# Mutations in a nanobody designed against an Lrp/AsnC family regulator

The target is an Lrp/AsnC family transcriptional regulator from Alphaproteobacteria.

Target sequence: MIKGIIEGYSLRLTPSYSENQVQAHLLVTLGPKYTASVQSLLRRIPEVRTIYSVSGNFDMIVMVEACSIKRLDAVIDEVGALDGVERTLSSLFLSTRLNR

Starting nanobody sequence: QVQLVESGGGLVQAGGSLRLSCAASGSTSSIYMYGWYRQAPGKERELVAAIRADSDSTYYADSVKGRFTISRDNAKNTVYLQMNSLKPEDTAVYYCAAKLSRIEPAYWGQGTQVTVSS

Structure prediction before any mutation:
Amino acid sequence: MIKGIIEGYSLRLTPSYSENQVQAHLLVTLGPKYTASVQSLLRRIPEVRTIYSVSGNFDMIVMVEACSIKRLDAVIDEVGALDGVERTLSSLFLSTRLNR
Amino acid sequence: QVQLVESGGGLVQAGGSLRLSCAASGSTSSIYMYGWYRQAPGKERELVAAIRADSDSTYYADSVKGRFTISRDNAKNTVYLQMNSLKPEDTAVYYCAAKLSRIEPAYWGQGTQVTVSS
């Protein structure tokens, strides 16, 4: 069995705008041949801020920002409903402990 | 573990309406979200509408907002897509899908054809 290695990431928050946002990352698994179509669809979602292609057990890390937890939850489900998205695993950012 | 059967497709003139149904059976109490998708000839399948099973929160593609309505009947384990003001561009095979969780692939129906003539 090949174990996936999630590459690390860093998030730099802009002081004025990001102070009012809730943020999460989504680990996303895609069906075969869906990378281009899902990336195109993701670009149309305003809350999607950054998309990383990654190696390992997931195909993408999608960084999302929303005005509330309720809106963030809805965005996560919107991403999960896109054709070609098989799995999403999300983590909410609580606070920045180090920012270099 | 979930089976989905679509119905209600057919031929309709532009400007008309159709109501699609998706009957779910099996482990339906575990379904967290339903979606309607469509695939036109020569195009990729696209999400049309989705609904949360626990809250009835909905999502619509921009191309159908204001014309299509997703809904469900809790007692019948059935999801509907009311399609109004139909256009020839809405011609496609429409598929129902259900997800039991965010971390599992969706279950899919076999599809129902919708044809909108000018």
């Amino acid at each position: 069995m090949i174990k996936g290695i999630i590459e690390g990431y860093s998030l730099r928050l802009t002081p004025s705008y990001s102070e009012n946002q809730v943020q999460a990352h989504l680990l996303v698994t895609l069906g075969p041949k869906y990378t281009a179509s899902v990336q195109s669809l993701l670009r149309r979602i305003p809350e999607v801020r950054t998309i990383y292609s990654v190696s390992g057990n997931f195909d993408m890390i999608v960084m999302v920002e929303a005005c509330s937890i309720k809106r963030l939850d809805a965005v996560i489900d919107e991403v999960g409903a896109l054709d070609g998205v098989e799995r999403t695993l999300s983590s909410l950012f609580l606070s920045t402990r180090l920012n270099r | 573990q979930v089976q989905l059967v679509e119905s209600g497709g057919g031929l309709v003139q532009a400007g008309g309406s159709l109501r699609l149904s998706c009957a779910a059976s099996g482990s339906t109490s575990s379904i967290y979200m339903y979606g309607w998708y469509r695939q036109a000839p020569g195009k990729e399948r696209e999400l049309v509408a989705a609904i949360r099973a626990d809250s009835d929160s909905t999502y619509y593609a921009d191309s159908v907002k204001g014309r299509f309505t997703i809904s469900r009947d809790n007692a019948k384990n059935t999801v509907y897509l009311q399609m109004n003001s139909l256009k020839p561009e809405d011609t496609a095979v429409y598929y129902c899908a259900a997800k039991l969780s965010r971390i599992e692939p969706a279950y899919w129906g076999q599809g129902t054809q919708v044809t909108v003539s000018s």

However plausible, the structures and binding effects described here are computed predictions, not measurements.

## Binder residues facing the target's acidic helix

In the Y32L variant, predicted recognition of the target is far poorer than in the starting design. The binder's Tyr32, in CDR1, lies against target Asp77 and hydrogen-bonds to it. Leucine has no polar side-chain group to make that bond, which may be why no reliable complex emerges.

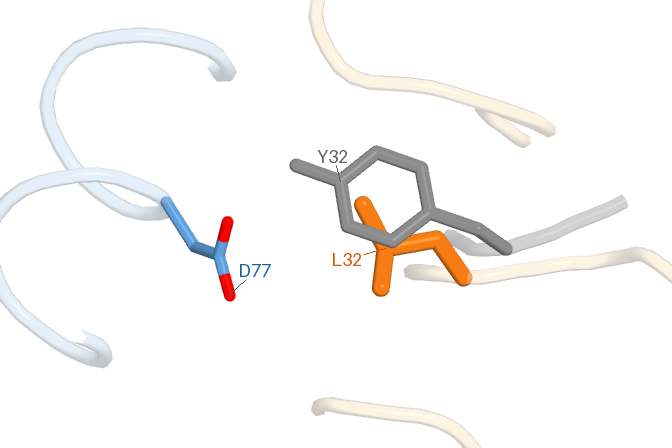
Y32L beside target Asp77, with the old side chain in gray, the new one in orange and the target in blue. Only one of the repeated predictions is pictured each time, with dashes for its possible hydrogen bonds; the text goes by what most predictions agree on, which may be fewer bonds.

The takeaway for Y32N, R52Y and P105A is that predicted binding deteriorates sharply. The mutations remove the binder's ring from target Asp77, the CDR2 arginine that forms salt bridges with target Asp73 and Asp77, and a CDR3 proline that grazes target Glu86. The binding mode becomes uncertain, plausibly through a poorer match to the aspartates, although no single mutation can be blamed.

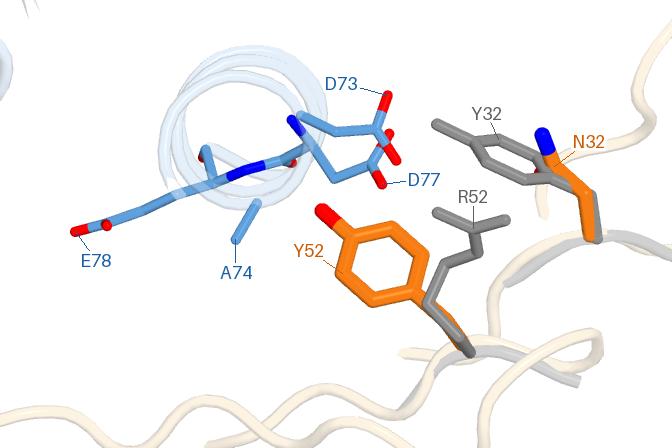
R52Y and Y32N, overlaid on the earlier pose, near target Asp73, Asp77 and Glu78.

For R102H, the binding outlook is predicted to be strongly negative. The binder's Arg102, in CDR3, forms salt bridges with target Asp73 and Asp77, rests on target Ile76 and hydrogen-bonds backbone to backbone with target Thr88. Histidine is shorter and mostly neutral, so it probably cannot span helix and strand this way, and the variant has no dependable placement.

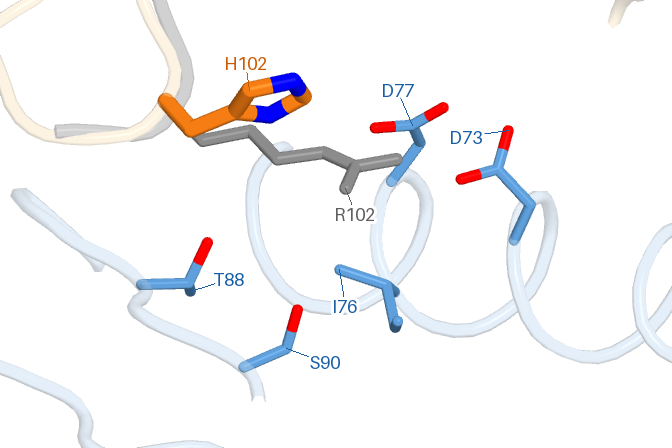
R102H, overlaid on the earlier pose, among target Asp73, Ile76, Asp77 and Thr88.

In comparison to the best design so far, still the starting one, the binder carrying Y59G, R102G and P105R shows a large loss of predicted affinity. Glycines remove both the Arg102 side chain and the CDR2 tyrosine that leans on target Glu78. No convincing complex results, suggesting that an arginine at binder position 105 cannot make up for those losses.

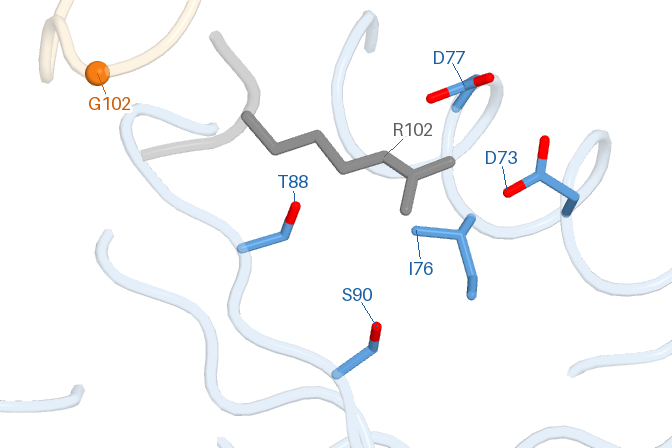
R102G, superimposed on the earlier pose, with target Asp73, Ile76, Asp77 and Thr88.

## CDR3 along the target's strand

S101Y, compared with the best design so far, is predicted to reduce affinity greatly. The binder's Ser101 has no stable target contact and the variant cannot be placed reliably, so contacts do not explain the result. A bulky ring might disturb the loop that presents the neighbouring Arg102.

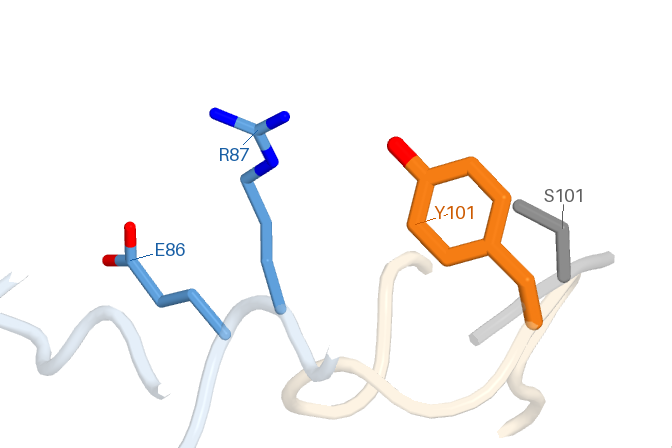
S101Y, overlaid on the earlier pose, near target Glu86 and Arg87.

In the I103E variant, predicted recognition of the target is better. The binder's Glu103 still lies against target Leu89, though the backbone hydrogen bond to target Arg87 is lost. Meanwhile, binder Arg102 gains a hydrogen bond to the backbone of target Asp73, and binder Pro105 settles against target Arg87. The benefit may come from this reseating of the loop, since the glutamate makes no modelled salt bridge. I103E is carried forward.

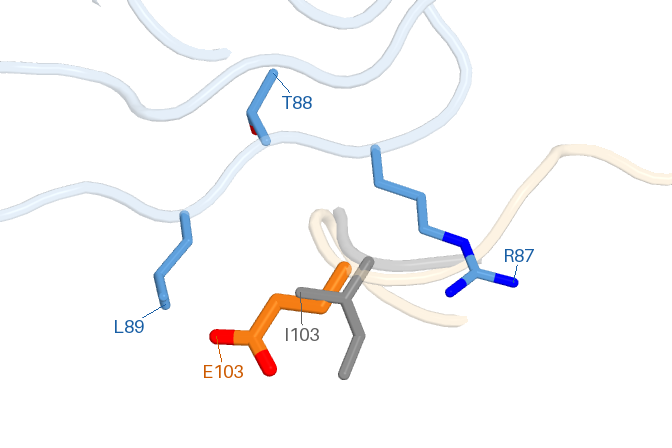
I103E beside target Arg87, Thr88 and Leu89.

The takeaway for R102Y, E103W and E104K is that predicted binding deteriorates severely relative to the I103E design. Tyrosine cannot reproduce the arginine's salt bridges, tryptophan adds bulk beside target Leu89, and lysine reverses a charge near target Glu86 and Arg87. Any of these could account for the lack of a well-defined complex.

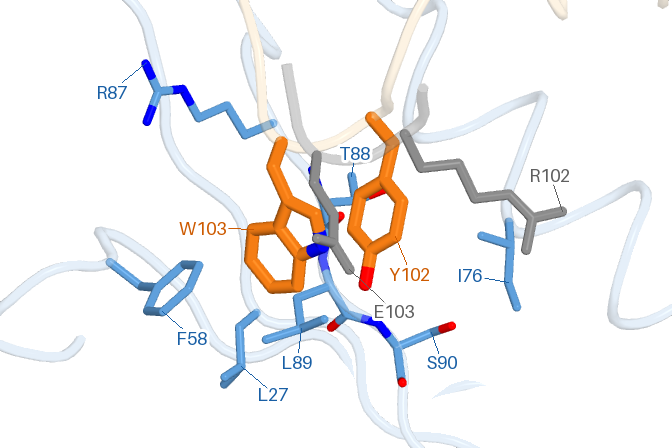
R102Y and E103W, overlaid on the earlier pose, with target Ile76, Arg87, Thr88 and Leu89.

For Y59W, R102E and E103D, the computed binding outlook is strongly negative. The variant enlarges the ring beside target Glu78, shortens the side chain on target Leu89 and puts an acid where binder Arg102 pairs with the target's aspartates. Charge repulsion is a likely contributor, but the bound geometry is too uncertain to confirm it.

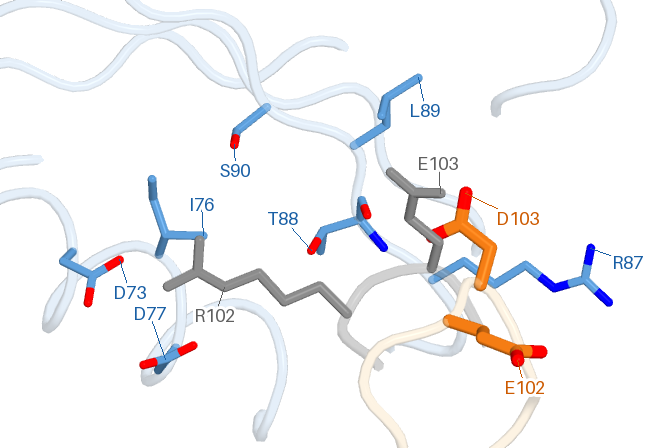
R102E and E103D, superimposed on the earlier pose, near target Asp73, Asp77, Arg87 and Leu89.

In comparison to the best design so far, the binder carrying E103N, E104Q and A106K shows a steep loss of predicted affinity. Before mutation, binder Glu103 rests on target Leu89, binder Glu104 skims target Glu86 and Arg87, and binder Ala106 has no lasting contact. The variant finds no clear position on the target. The shorter residue at 103 or the loop's more positive charge could be responsible.

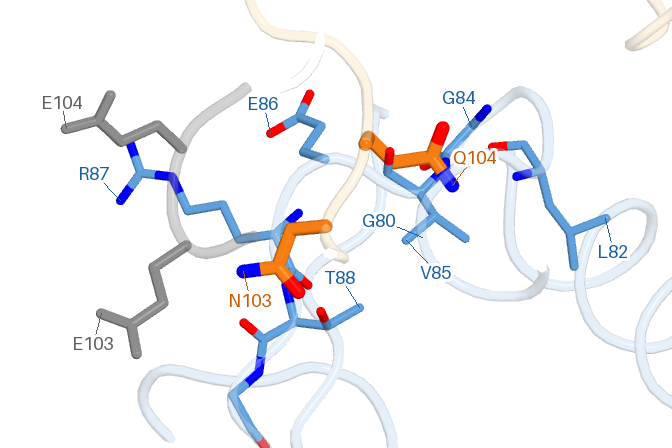
E104Q and E103N, overlaid on the earlier pose, along target Glu86, Arg87, Thr88 and Leu89.

## Contacts around target Asp73, Asp77 and Glu78

The combination of R52K, R102Q and P105G, compared with the best design so far, is predicted to reduce affinity greatly. Both binder arginines pair with target Asp73 and Asp77. Lysine keeps the charge but lacks arginine's broad hydrogen-bonding head, glutamine is neutral, and glycine removes the proline ring from target Glu86 and Arg87. Weaker pairing with the aspartates may explain why no trustworthy complex appears.

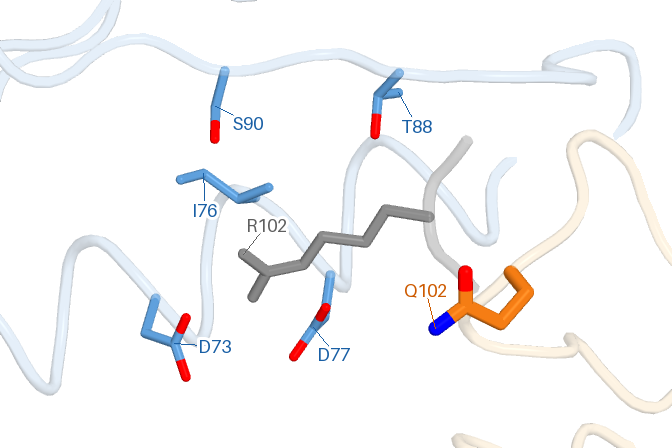
R102Q, overlaid on the earlier pose, with target Asp73, Ile76, Asp77 and Thr88.

In the variant with R52Y, Y59R and E103D, predicted recognition is far poorer. It gives up the salt bridges of binder Arg52, replaces the ring against target Glu78 and shortens the side chain on target Leu89. Binder Arg59 could in principle pair with target Glu78, but there is no reliable structure to support that.

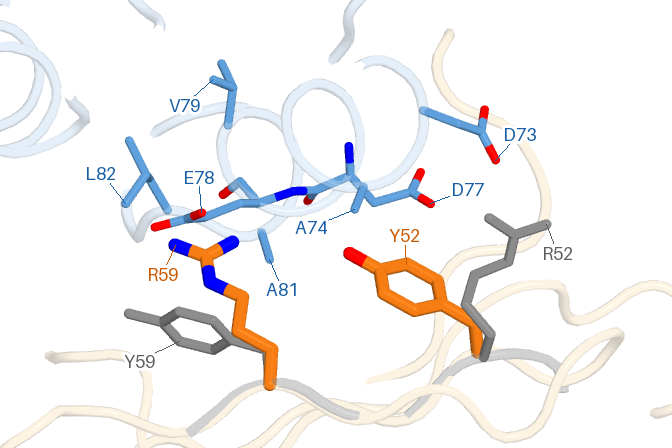
R52Y and Y59R, superimposed on the earlier pose, facing target Asp73, Asp77, Glu78 and Ala81.

The takeaway for M33L, Y59L and E104Q is that predicted binding improves. In the best design so far, binder Met33 in CDR1 lies against target Asp77, whereas the new leucine only brushes target Ala81. Binder Leu59 keeps the contact with target Glu78, so a ring appears unnecessary there, and binder Gln104 stays at the fringe of target Glu86 and Arg87. These contacts do not explain the gain. All three mutations are carried forward.

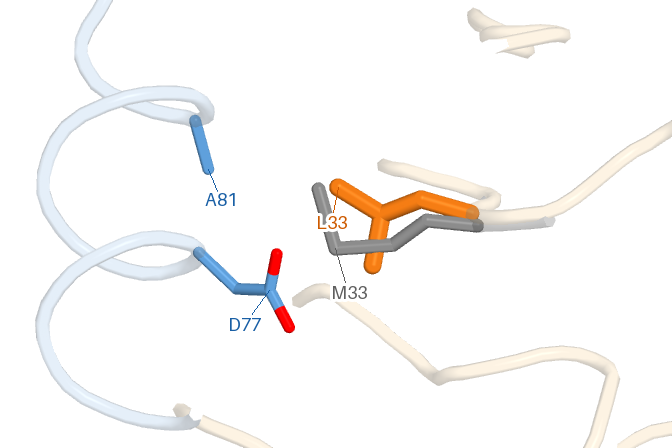
M33L near target Asp77 and Ala81.

## The end of the target helix and the adjoining loop

For T28I, P105G and A106K, the predicted binding outlook is positive. Where alanine has no stable contact, binder Lys106 hydrogen-bonds to the backbone of target Gly80, Leu82 and Val85 and lies across target Ala81. Backbone carbonyls are often exposed at a helix's C-terminal end, where they suit a positively charged amine. Binder Leu33 also closes in on target Ala81, while binder Gly105 contacts target Arg87 more lightly than proline does, and position 28 still has no steady partner.

The lysine is an appealing explanation, but it is not tested alone, and it also occurs in the unfavorable variant with E103N and E104Q. Its value may depend on its neighbours, such as the flexible glycine. All three mutations are carried forward.

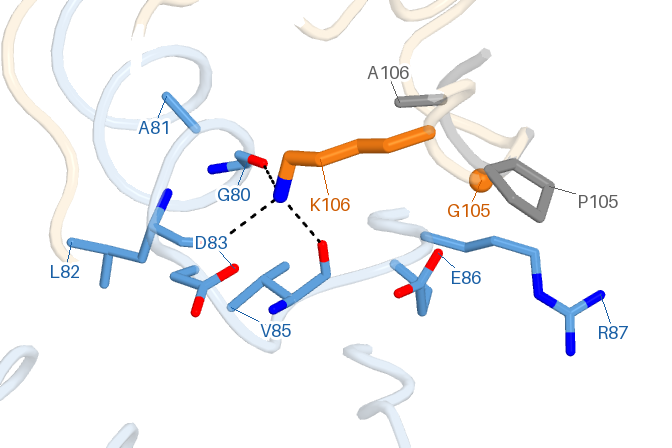
A106K and P105G with target Gly80, Ala81, Leu82, Val85 and Arg87.

In comparison to the best design so far, the binder carrying E103S, Q104Y and K106N shows a large loss of predicted affinity. Binder Asn106 keeps none of the lysine's contacts, probably because it is too short. Binder Ser103 only grazes target Leu89 and its neighbours, and binder Tyr104 remains peripheral. Binder Leu33 also loses its packing against target Ala81, and binder Lys99 its hydrogen bond to the backbone of target Glu86, suggesting a broader loosening.

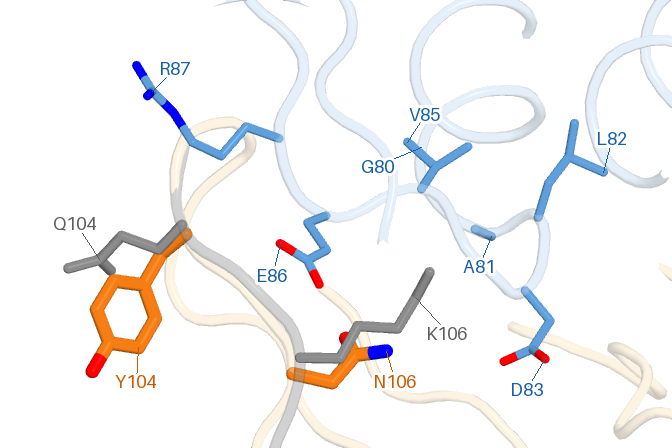
K106N and Q104Y near target Gly80, Leu82, Val85, Glu86 and Arg87.

The set L59Y, Q104Y and K106N, compared with the best design so far, is predicted to reduce affinity sharply. It restores the original tyrosine beside target Glu78, puts a ring at a marginal position and again removes the lysine that bonds to the target backbone. No credible complex forms even with binder Glu103 retained, which points toward the mutations shared with the previous variant without separating them.

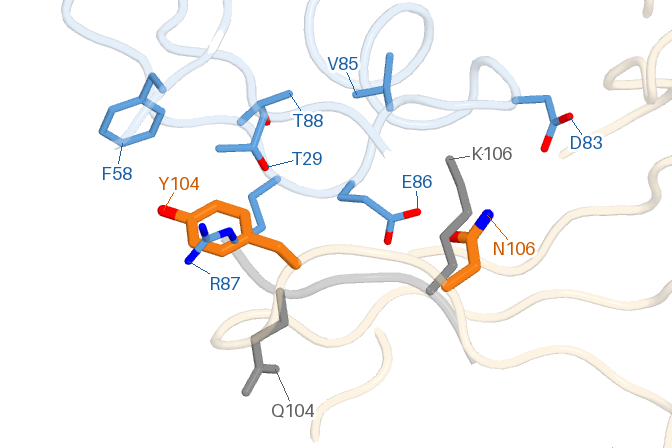
K106N and Q104Y, overlaid on the earlier pose, near target Asp83, Val85, Glu86 and Arg87.

## The helix face and the surrounding CDRs

In the variant with R52K, R102D and E103D, predicted recognition is far poorer. Both binder arginines that pair with target Asp73 and Asp77 are replaced, one by an acid, and the side chain on target Leu89 is shortened. The binder has no settled placement, consistent with a loss of charge complementarity.

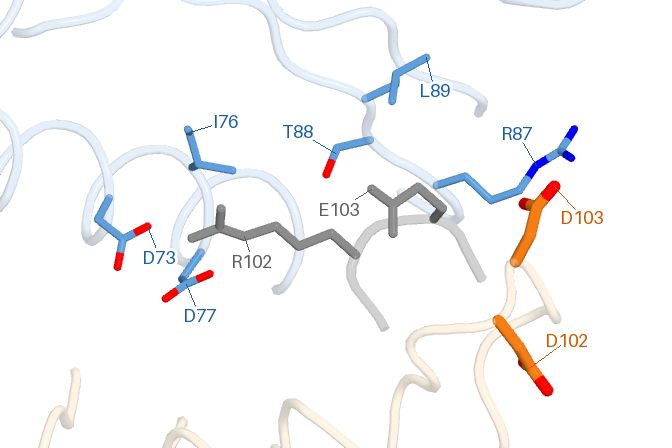
R102D and E103D, superimposed on the earlier pose, with target Asp73, Asp77, Arg87 and Leu89.

The takeaway for Y32Q, L33F and E103N is that predicted binding deteriorates greatly. Glutamine can form hydrogen bonds but lacks the ring that covers target Asp77, phenylalanine may crowd target Ala81, and asparagine offers less reach toward target Leu89. The modelled complex is too uncertain to distinguish these possibilities.

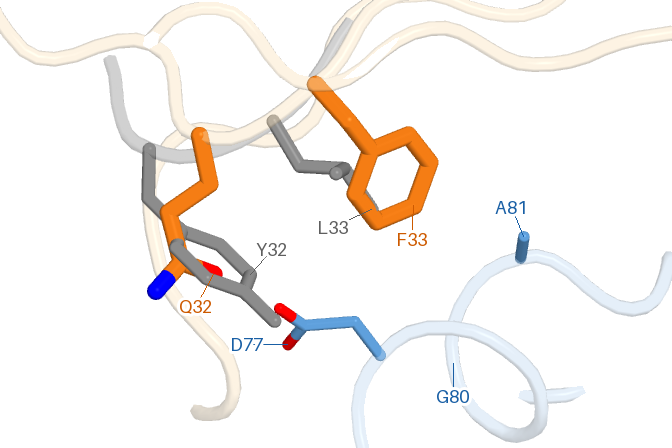
L33F and Y32Q beside target Asp77, Gly80 and Ala81.

For L59A, the predicted binding outlook is negative, though less severely so. Binder Leu59 rests against target Glu78, whereas alanine hardly reaches it. Because the mutation is made alone, it suggests that side-chain bulk at this position contributes useful packing, and the leucine stays.

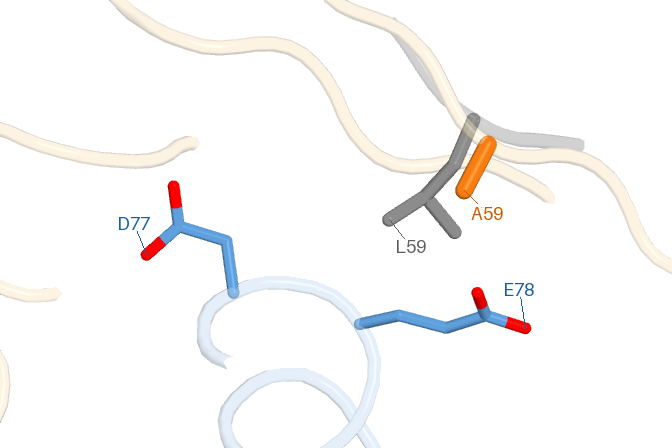
L59A near target Asp77 and Glu78.

## The interface as a whole

The best design overall carries T28I, M33L, Y59L, I103E, E104Q, P105G and A106K. It is predicted to bind far better than the starting design, and its interface is modelled with confidence.

Final nanobody sequence: QVQLVESGGGLVQAGGSLRLSCAASGSISSIYLYGWYRQAPGKERELVAAIRADSDSTLYADSVKGRFTISRDNAKNTVYLQMNSLKPEDTAVYYCAAKLSREQGKYWGQGTQVTVSS

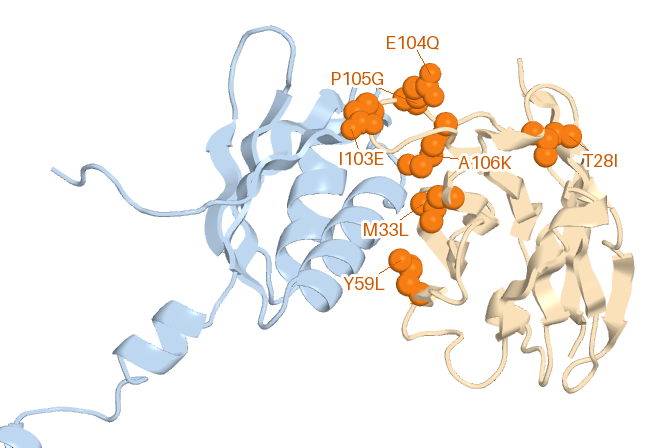
The whole final complex, with the target in pale blue, the binder in pale orange and side chains that differ from the start as orange spheres.

The predictions favor a binder that meets target Asp73 and Asp77 with long, positively charged side chains, here Arg52 and Arg102, supported by a hydrogen-bonding aromatic residue, Tyr32. Along the same helix, medium-sized hydrophobic residues appear to suffice, with binder Leu59 against target Glu78 and binder Leu33 against target Ala81.

At the helix end, they favor binder Lys106 reaching the target backbone, in a loop that also contains Gly105. Along the strand, they favor binder Glu103 over isoleucine beside target Leu89, while binder Lys99 bonds to the backbone of target Glu86. The binder's framework contributes too: Tyr37 and Leu47 contact target Ala81, and Arg45 forms a salt bridge with target Asp83. These framework residues and Lys99 are never mutated, so their importance is inferred from contacts alone.

The predictions argue against histidine at binder position 102, leucine at 32, tyrosine at 101 and alanine at 59. With less certainty, because the mutations come in groups, they also disfavor neutral or acidic residues at 102, replacing Arg52, and shortening Glu103 or Lys106.